# Editing a minibinder against the digoxigenin ferredoxin subunit

The target is the digoxigenin ferredoxin subunit from Planctomycetota, possibly a single domain of it.

Target sequence: MEFQTVAKVGDIPEGEGRCFPVSGTMVGLFLHNGEYFAINDFCPHMGASLSESPVAEDGSVMCSWHAWCFSIKDGTWLDNSKSGIKTPTYDVRVEGNEIQVAVPPPDTPKSTDSESADPTNADPEKAGEPDETPPERDSP

Starting binder: SESAMMEFRLAMFKKLPPEEKIEVYYKIRSRIEDIIKRNGGNLSPKQRRWIERNYRFLERIKEVIKESQ

The two are predicted to dock like this:
Amino acid sequence: MEFQTVAKVGDIPEGEGRCFPVSGTMVGLFLHNGEYFAINDFCPHMGASLSESPVAEDGSVMCSWHAWCFSIKDGTWLDNSKSGIKTPTYDVRVEGNEIQVAVPPPDTPKSTDSESADPTNADPEKAGEPDETPPERDSP
Amino acid sequence: SESAMMEFRLAMFKKLPPEEKIEVYYKIRSRIEDIIKRNGGNLSPKQRRWIERNYRFLERIKEVIKESQ
């Protein structure tokens, strides 16, 4: 995956987020205490925009539909961190006056667990996850 | 529209268990207060609109909480 310029320094006020399309993904880009963070803009619960939320002192944003709070650092759902629910996060860097984000293609199996609707695989949830993991006995 | 979005938020809120409804109310209120305090009254237009939207939502969900008791 490669870094792409999405904004310039100064485009995002401290404590705010803005949404940018990057490589087919809607990315929420936030500024918190002088540092940039990028997460998927799509709340994993029901899909509300996370960049609409101001950033709280602890580095979290709140989905406005059900008040779910997520860390912009690591995407953790802070109200129940043991659930395994996270929003995907992306690498951010500043090069000169440019804010750059590296986003894998939407179906990359990295930290993003996209239960995407694969037309050829409509009845199964999605590939590669333990909850979907086929009946492949994990016998050695 | 904002009116349609408000009704959608209310519909989602109404499905919560009663204890969670109360928790959501206080969580949103506390978040609004924290954002105002963090910015020392230097709210951007976007932050101001977010706060106003959520104050209106809080007023609506007070009624939902009261009716569910």

Every structure and binding outcome here is a computational prediction, not a measurement.

## Step 1: W50→A

There is reason to expect that W50→A makes binding to the target much weaker. In binder helix 3, W50 rests against target S53, P54 and M62. With alanine there, the binder can no longer be placed reliably, suggesting that the large ring anchors it on this mostly nonpolar patch. The starting design remains the baseline.

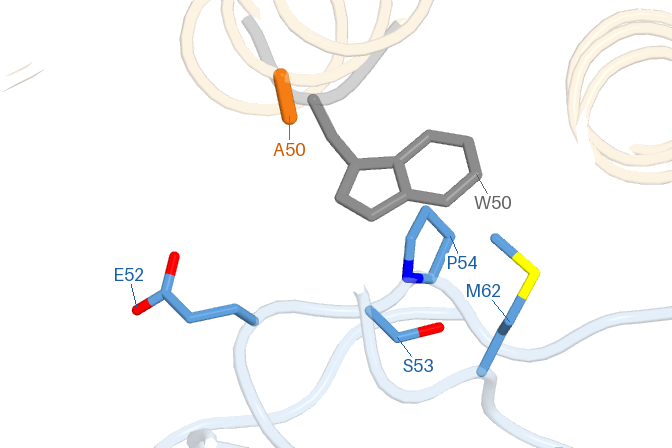
W50→A, overlaid on the earlier pose, with the old side chain gray, the new one orange, and target E52, S53, P54 and M62 blue. Only one of the repeated predictions is pictured each time, with dashes for its possible hydrogen bonds; the text counts only contacts that most of the models share.

## Step 2: D34→R

The predicted outcome of D34→R for engagement of the target is an improvement. D34, in binder helix 2, has no lasting partner, whereas arginine forms salt bridges with target E57 and D58. A long, positive side chain probably suits this acidic loop. The edit enters the baseline.

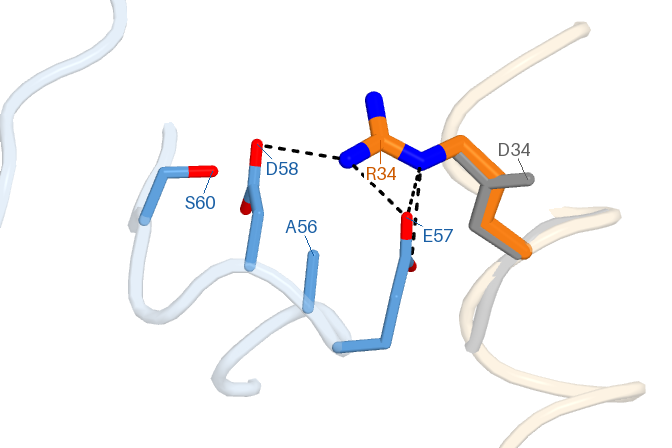
D34→R near target E57 and D58, with the old binder overlaid on the new pose.

## Step 3: R31→F and Q47→M

Swapped into the baseline, R31→F and Q47→M boost predicted binding. In helix 2, binder R31 hydrogen-bonds to target S60; phenylalanine gives that up but lies across A56, S60, V61, M62 and C69. In helix 3, position 47 shifts from target E16 and P54 to G15. Covering more nonpolar surface may help, though neither edit is isolated. Both carry forward.

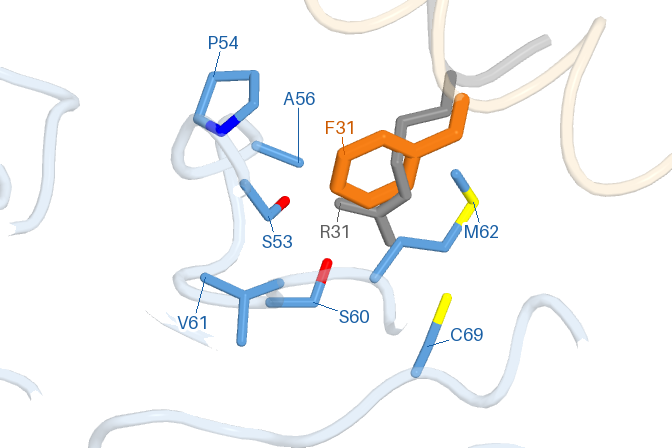
R31→F among target A56, S60, V61, M62 and C69.

## Step 4: M12→E, R38→K and S44→T

M12→E, R38→K and S44→T are predicted to render the binder more potent at binding than the baseline. In helix 1, position 12 trades contact with target M46 for a hydrogen bond to H66. In helix 2, K38 keeps the salt bridge to target E14 but drops hydrogen bonds to N33 and A56. The binder's loop residue T44 retains serine's hydrogen bond to target E16 and also nestles against it. The credit cannot be divided, and all three join the baseline.

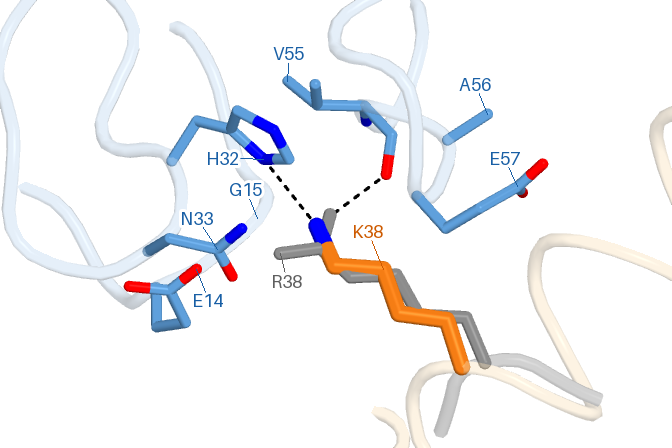
R38→K beside target E14, H32, N33, V55 and A56.

## Step 5: R9→V, E20→T and K38→R

There is reason to expect that R9→V, E20→T and K38→R make binding weaker. In helix 1, valine touches target W65 but cannot make binder R9's hydrogen bond to the target's S64 backbone, a plausible cost. Position 20, in helix 2, has no stable contact either way, and binder R38 regains its bonds to target N33 and A56. None is kept.

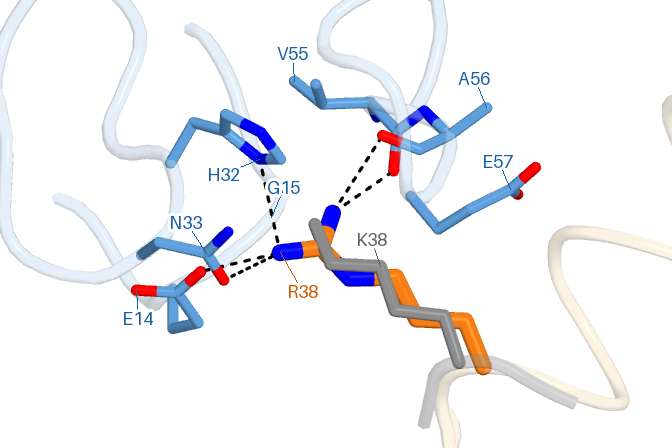
K38→R beside target E14, H32, N33, V55 and A56.

## Step 6: R9→F, E12→T and K46→S

The computed outcome of R9→F, E12→T and K46→S is a loss of engagement. Position 9 again exchanges target S64 for W65, while threonine preserves a hydrogen bond to H66. In helix 3, serine loses K46's bonds to the backbone of target G17 and S51. The repeated removal of binder R9 makes it a suspect, without isolating it. The baseline stands.

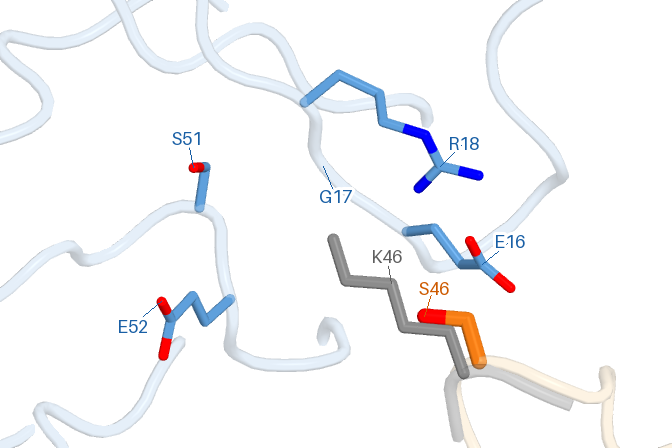
K46→S near target E16, G17, R18, S51 and E52.

## Step 7: F31→M and R34→E

Introduced into the baseline, F31→M and R34→E impair modelled binding. Methionine reaches only target A56 and M62. Glutamate hydrogen-bonds to the backbone of target E57, but the salt bridges to E57 and D58 disappear. Placing an acid beside these acids is a likely penalty, although this step alone cannot separate the edits. Both are dropped.

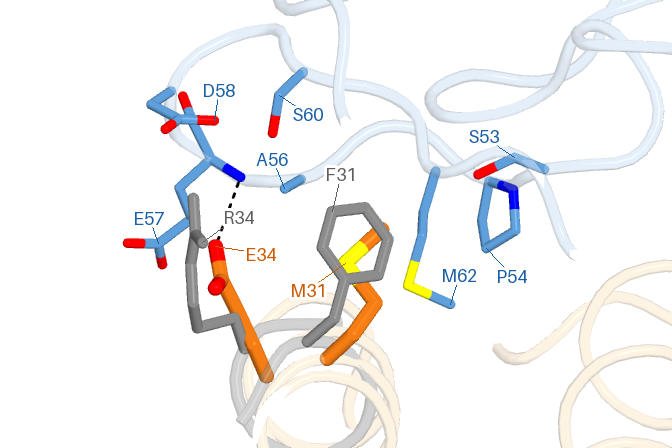
F31→M and R34→E with target A56, E57, D58 and M62.

## Step 8: K46→A

K46→A is predicted to leave the binder about as potent at binding as the baseline. Alanine only grazes target E16, giving up the backbone bonds to G17 and S51. Lysine's closeness to the positive target R18 may offset the value of those bonds. This points the loss in step 6 toward its other edits. K46 stays.

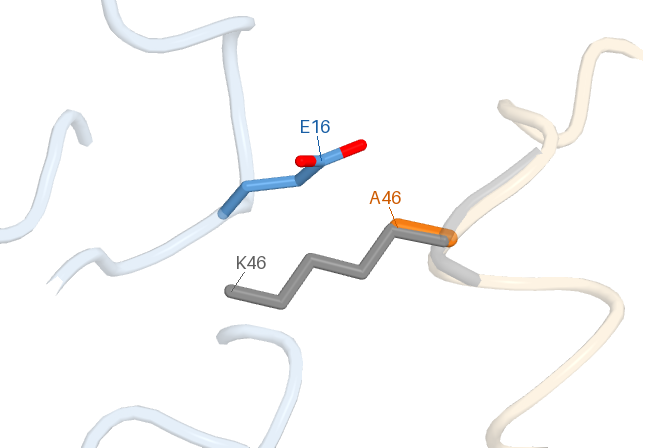
K46→A near target E16, with the old binder overlaid on the new pose.

## Step 9: F8→D

There is reason to expect that F8→D makes binding neither appreciably stronger nor weaker. Both side chains meet target W65 from helix 1. Nearby contacts reshuffle: binder R9 and E12 reach W65 as M5 leaves it, and E12 loses its hydrogen bond to target H66. The aromatic ring appears dispensable, but the edit is not adopted.

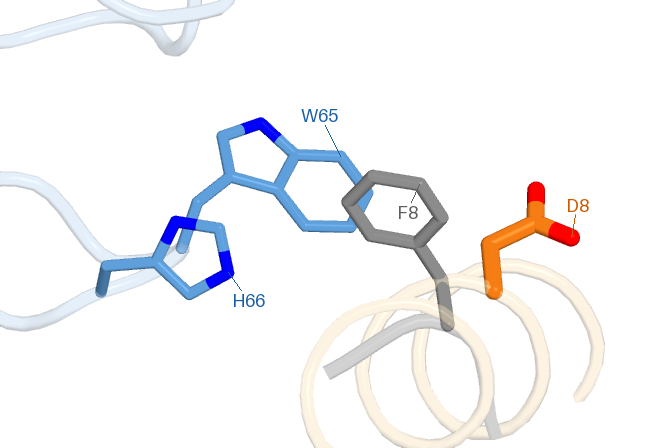
F8→D beside target W65 and H66.

## Step 10: E20→Q, R34→K and K46→Y

For E20→Q, R34→K and K46→Y, the predicted outcome is poorer engagement. Position 20 remains unpartnered. Lysine at 34 keeps the charge yet loses the salt bridges to target E57 and D58, perhaps lacking arginine's reach and geometry. Tyrosine adds backbone hydrogen bonds to target E52 and S53, but whether it helps or harms is unclear. The baseline is unchanged.

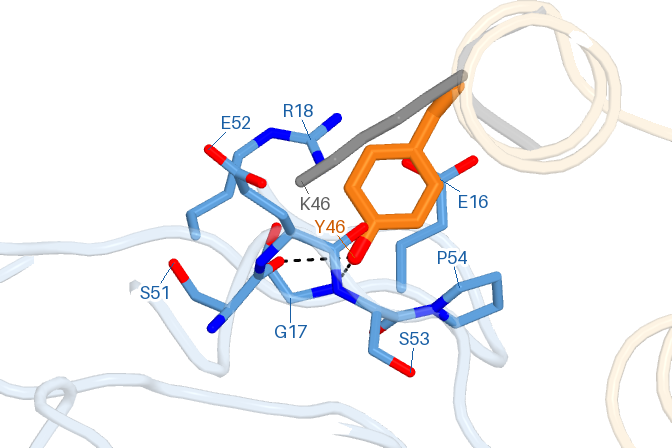
K46→Y with target E16, G17 and S51 through P54.

## Step 11: E20→K

Swapped into the baseline, E20→K does not noticeably alter predicted binding. Neither side chain holds a persistent contact with the target, which probably explains why reversing the charge matters so little. Binder E20 is retained.

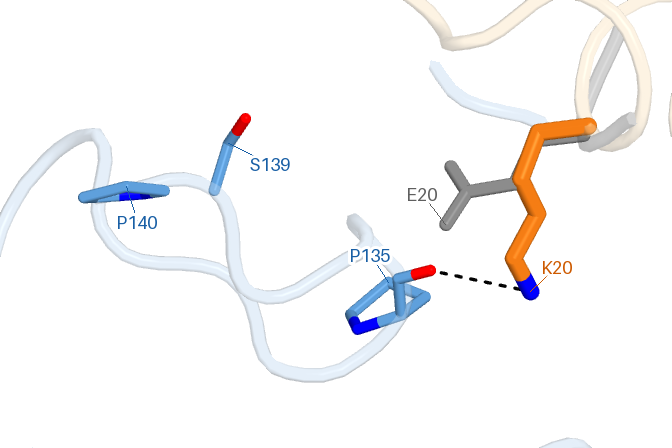
E20→K with target P135, S139 and P140.

## Step 12: M5→F, E12→S and I35→L

M5→F, E12→S and I35→L are expected to render the binder less potent at binding. Position 5, in helix 1, leaves target W65 and merely brushes S64, while serine still bonds to H66. In helix 2, leucine keeps I35's contact with target P54 but loses A56, and binder K38 lets go of target H32 and A56. Isoleucine's shape may fit better, though any of the edits could contribute. None carries forward.

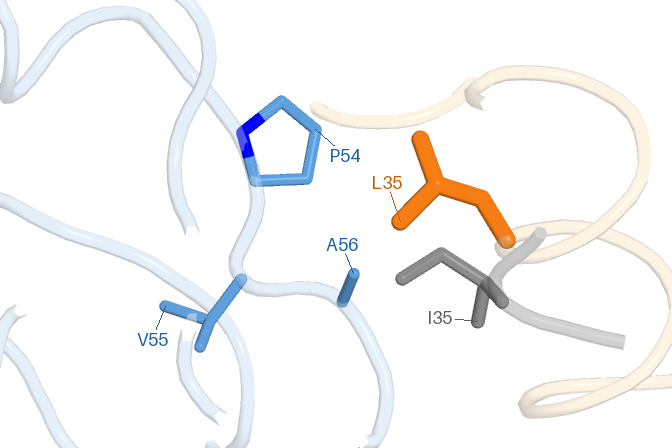
I35→L against target P54, V55 and A56.

## Step 13: E23→N and F31→M

There is reason to expect that E23→N and F31→M leave binding about the same. Position 23, in helix 2, has no settled contact before or after. Methionine loses target S60 and C69 but holds the nonpolar A56, V61 and M62, which apparently suffices. That strengthens the case against R34→E in step 7. The baseline stands.

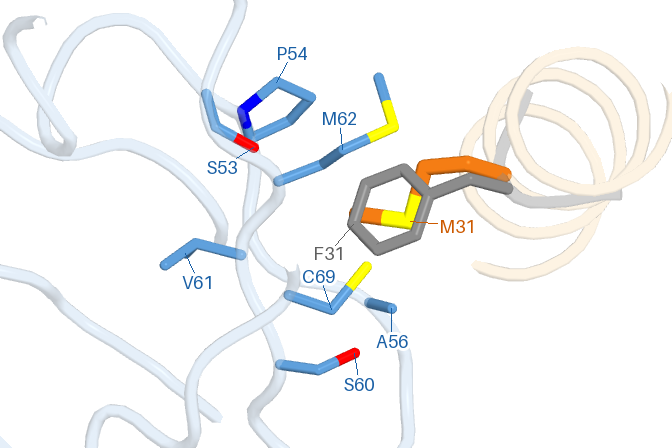
F31→M among target A56, S60, V61, M62 and C69.

## Step 14: I35→F and K46→Y

The modelled outcome of I35→F and K46→Y is a large loss of engagement. Phenylalanine still meets target P54 and A56, and tyrosine repeats its bonds from step 10, so their own contacts do not explain the drop. Elsewhere, binder F31 loses target S60 and binder R34 loses its bridge to E57, hinting that bulk at 35 disturbs helix 2. Tyrosine may share the blame, and neither edit is kept.

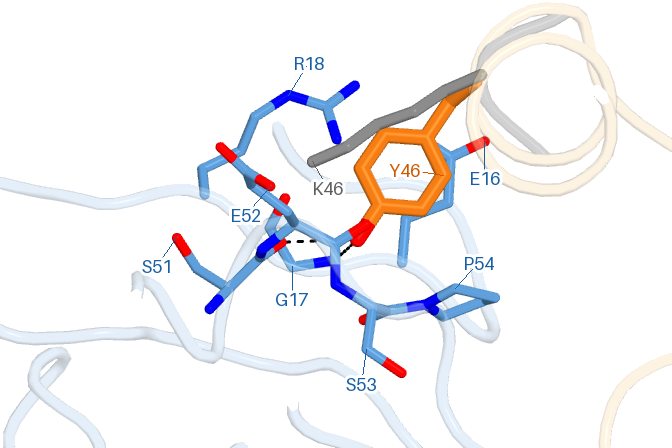
K46→Y near target E16, G17, R18 and S51 through P54.

## Step 15: F8→Y and K46→R

Placed in the baseline, F8→Y and K46→R leave computed binding essentially unaltered. Tyrosine preserves the contact with target W65. Arginine keeps both the backbone bonds to target G17 and S51 and the like-charge proximity to R18. A new salt bridge from binder R53 to target E52 brings no evident net gain. Neither edit is adopted.

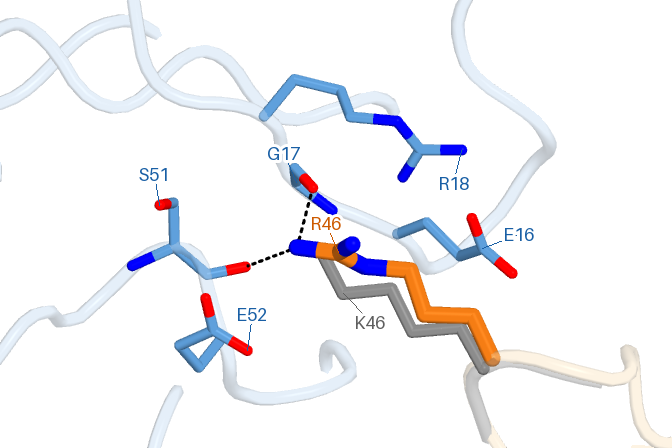
K46→R near target E16, G17, R18 and S51.

## Step 16: K27→A, I28→L and K46→L

K27→A, I28→L and K46→L are predicted to render the binder less potent at binding. In helix 2, alanine forfeits K27's salt bridge to target D79 and its backbone bond to A67. Binder L28 keeps target M62 but loses A67, and binder L46 touches only target E16. Since position 46 tolerates alanine, the helix 2 edits are the likelier cause. All three are discarded.

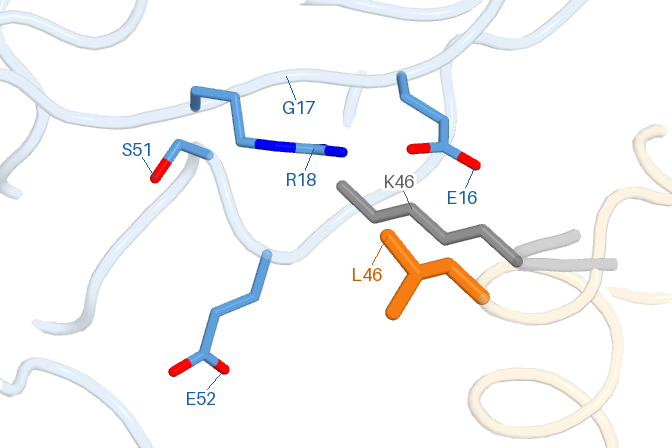
K46→L near target E16, G17, S51 and E52.

## Step 17: F8→L and V24→K

There is reason to expect that F8→L and V24→K make little difference to binding. Leucine still leans on target W65. In helix 2, V24 only skims target A67, while lysine lies along H66 and A67 and bonds to the H66 backbone. These added contacts yield no clear benefit, and the baseline is retained.

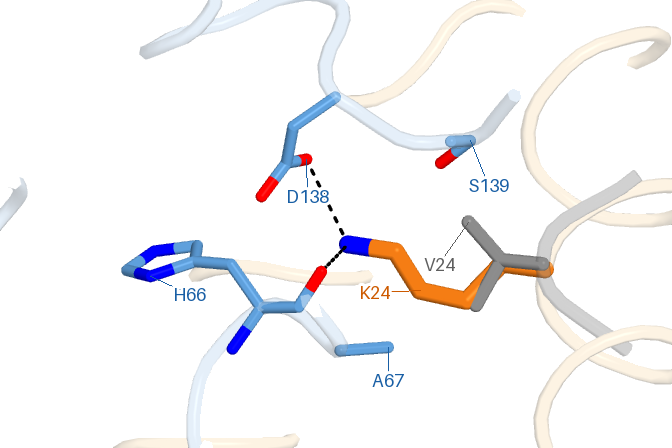
V24→K beside target H66 and A67.

## What the predictions favor

The best design is the baseline from step 4, carrying M12→E, R31→F, D34→R, R38→K, S44→T and Q47→M. It is predicted to bind far better than the starting binder, with a confidently modelled interface.

Final binder: SESAMMEFRLAEFKKLPPEEKIEVYYKIRSFIERIIKKNGGNLTPKMRRWIERNYRFLERIKEVIKESQ

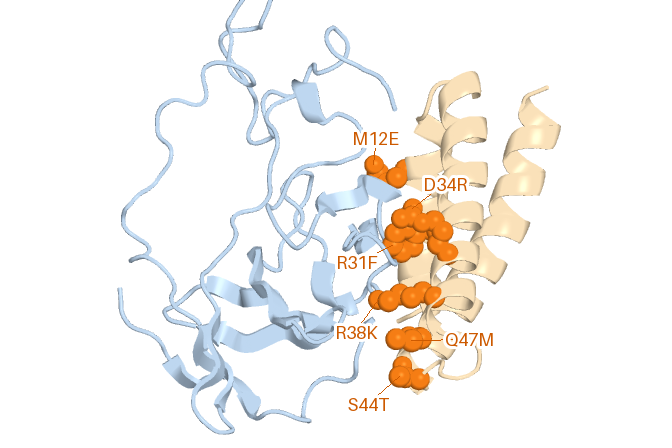
The final complex, with the target pale blue, the binder pale orange, and side chains that differ from the start as orange spheres.

The predictions favor a nonpolar center over target P54, A56 and M62: tryptophan at binder position 50, phenylalanine or methionine at 31, and probably isoleucine at 28 and 35. Around it they favor positive side chains facing target acids, most clearly binder R34 at E57 and D58. Binder K27 at target D79, K38 at target E14 and R9 at the target's S64 backbone have support only from combined edits, as do binder E12, T44 and M47.

Binder positions 8 and 20 appear permissive, and 46 accepts alanine or arginine, although both designs with tyrosine there fare worse. The predictions argue against shrinking W50 to alanine and, less directly, against an acid or lysine at 34, extra bulk at 35, and removing R9 or K27.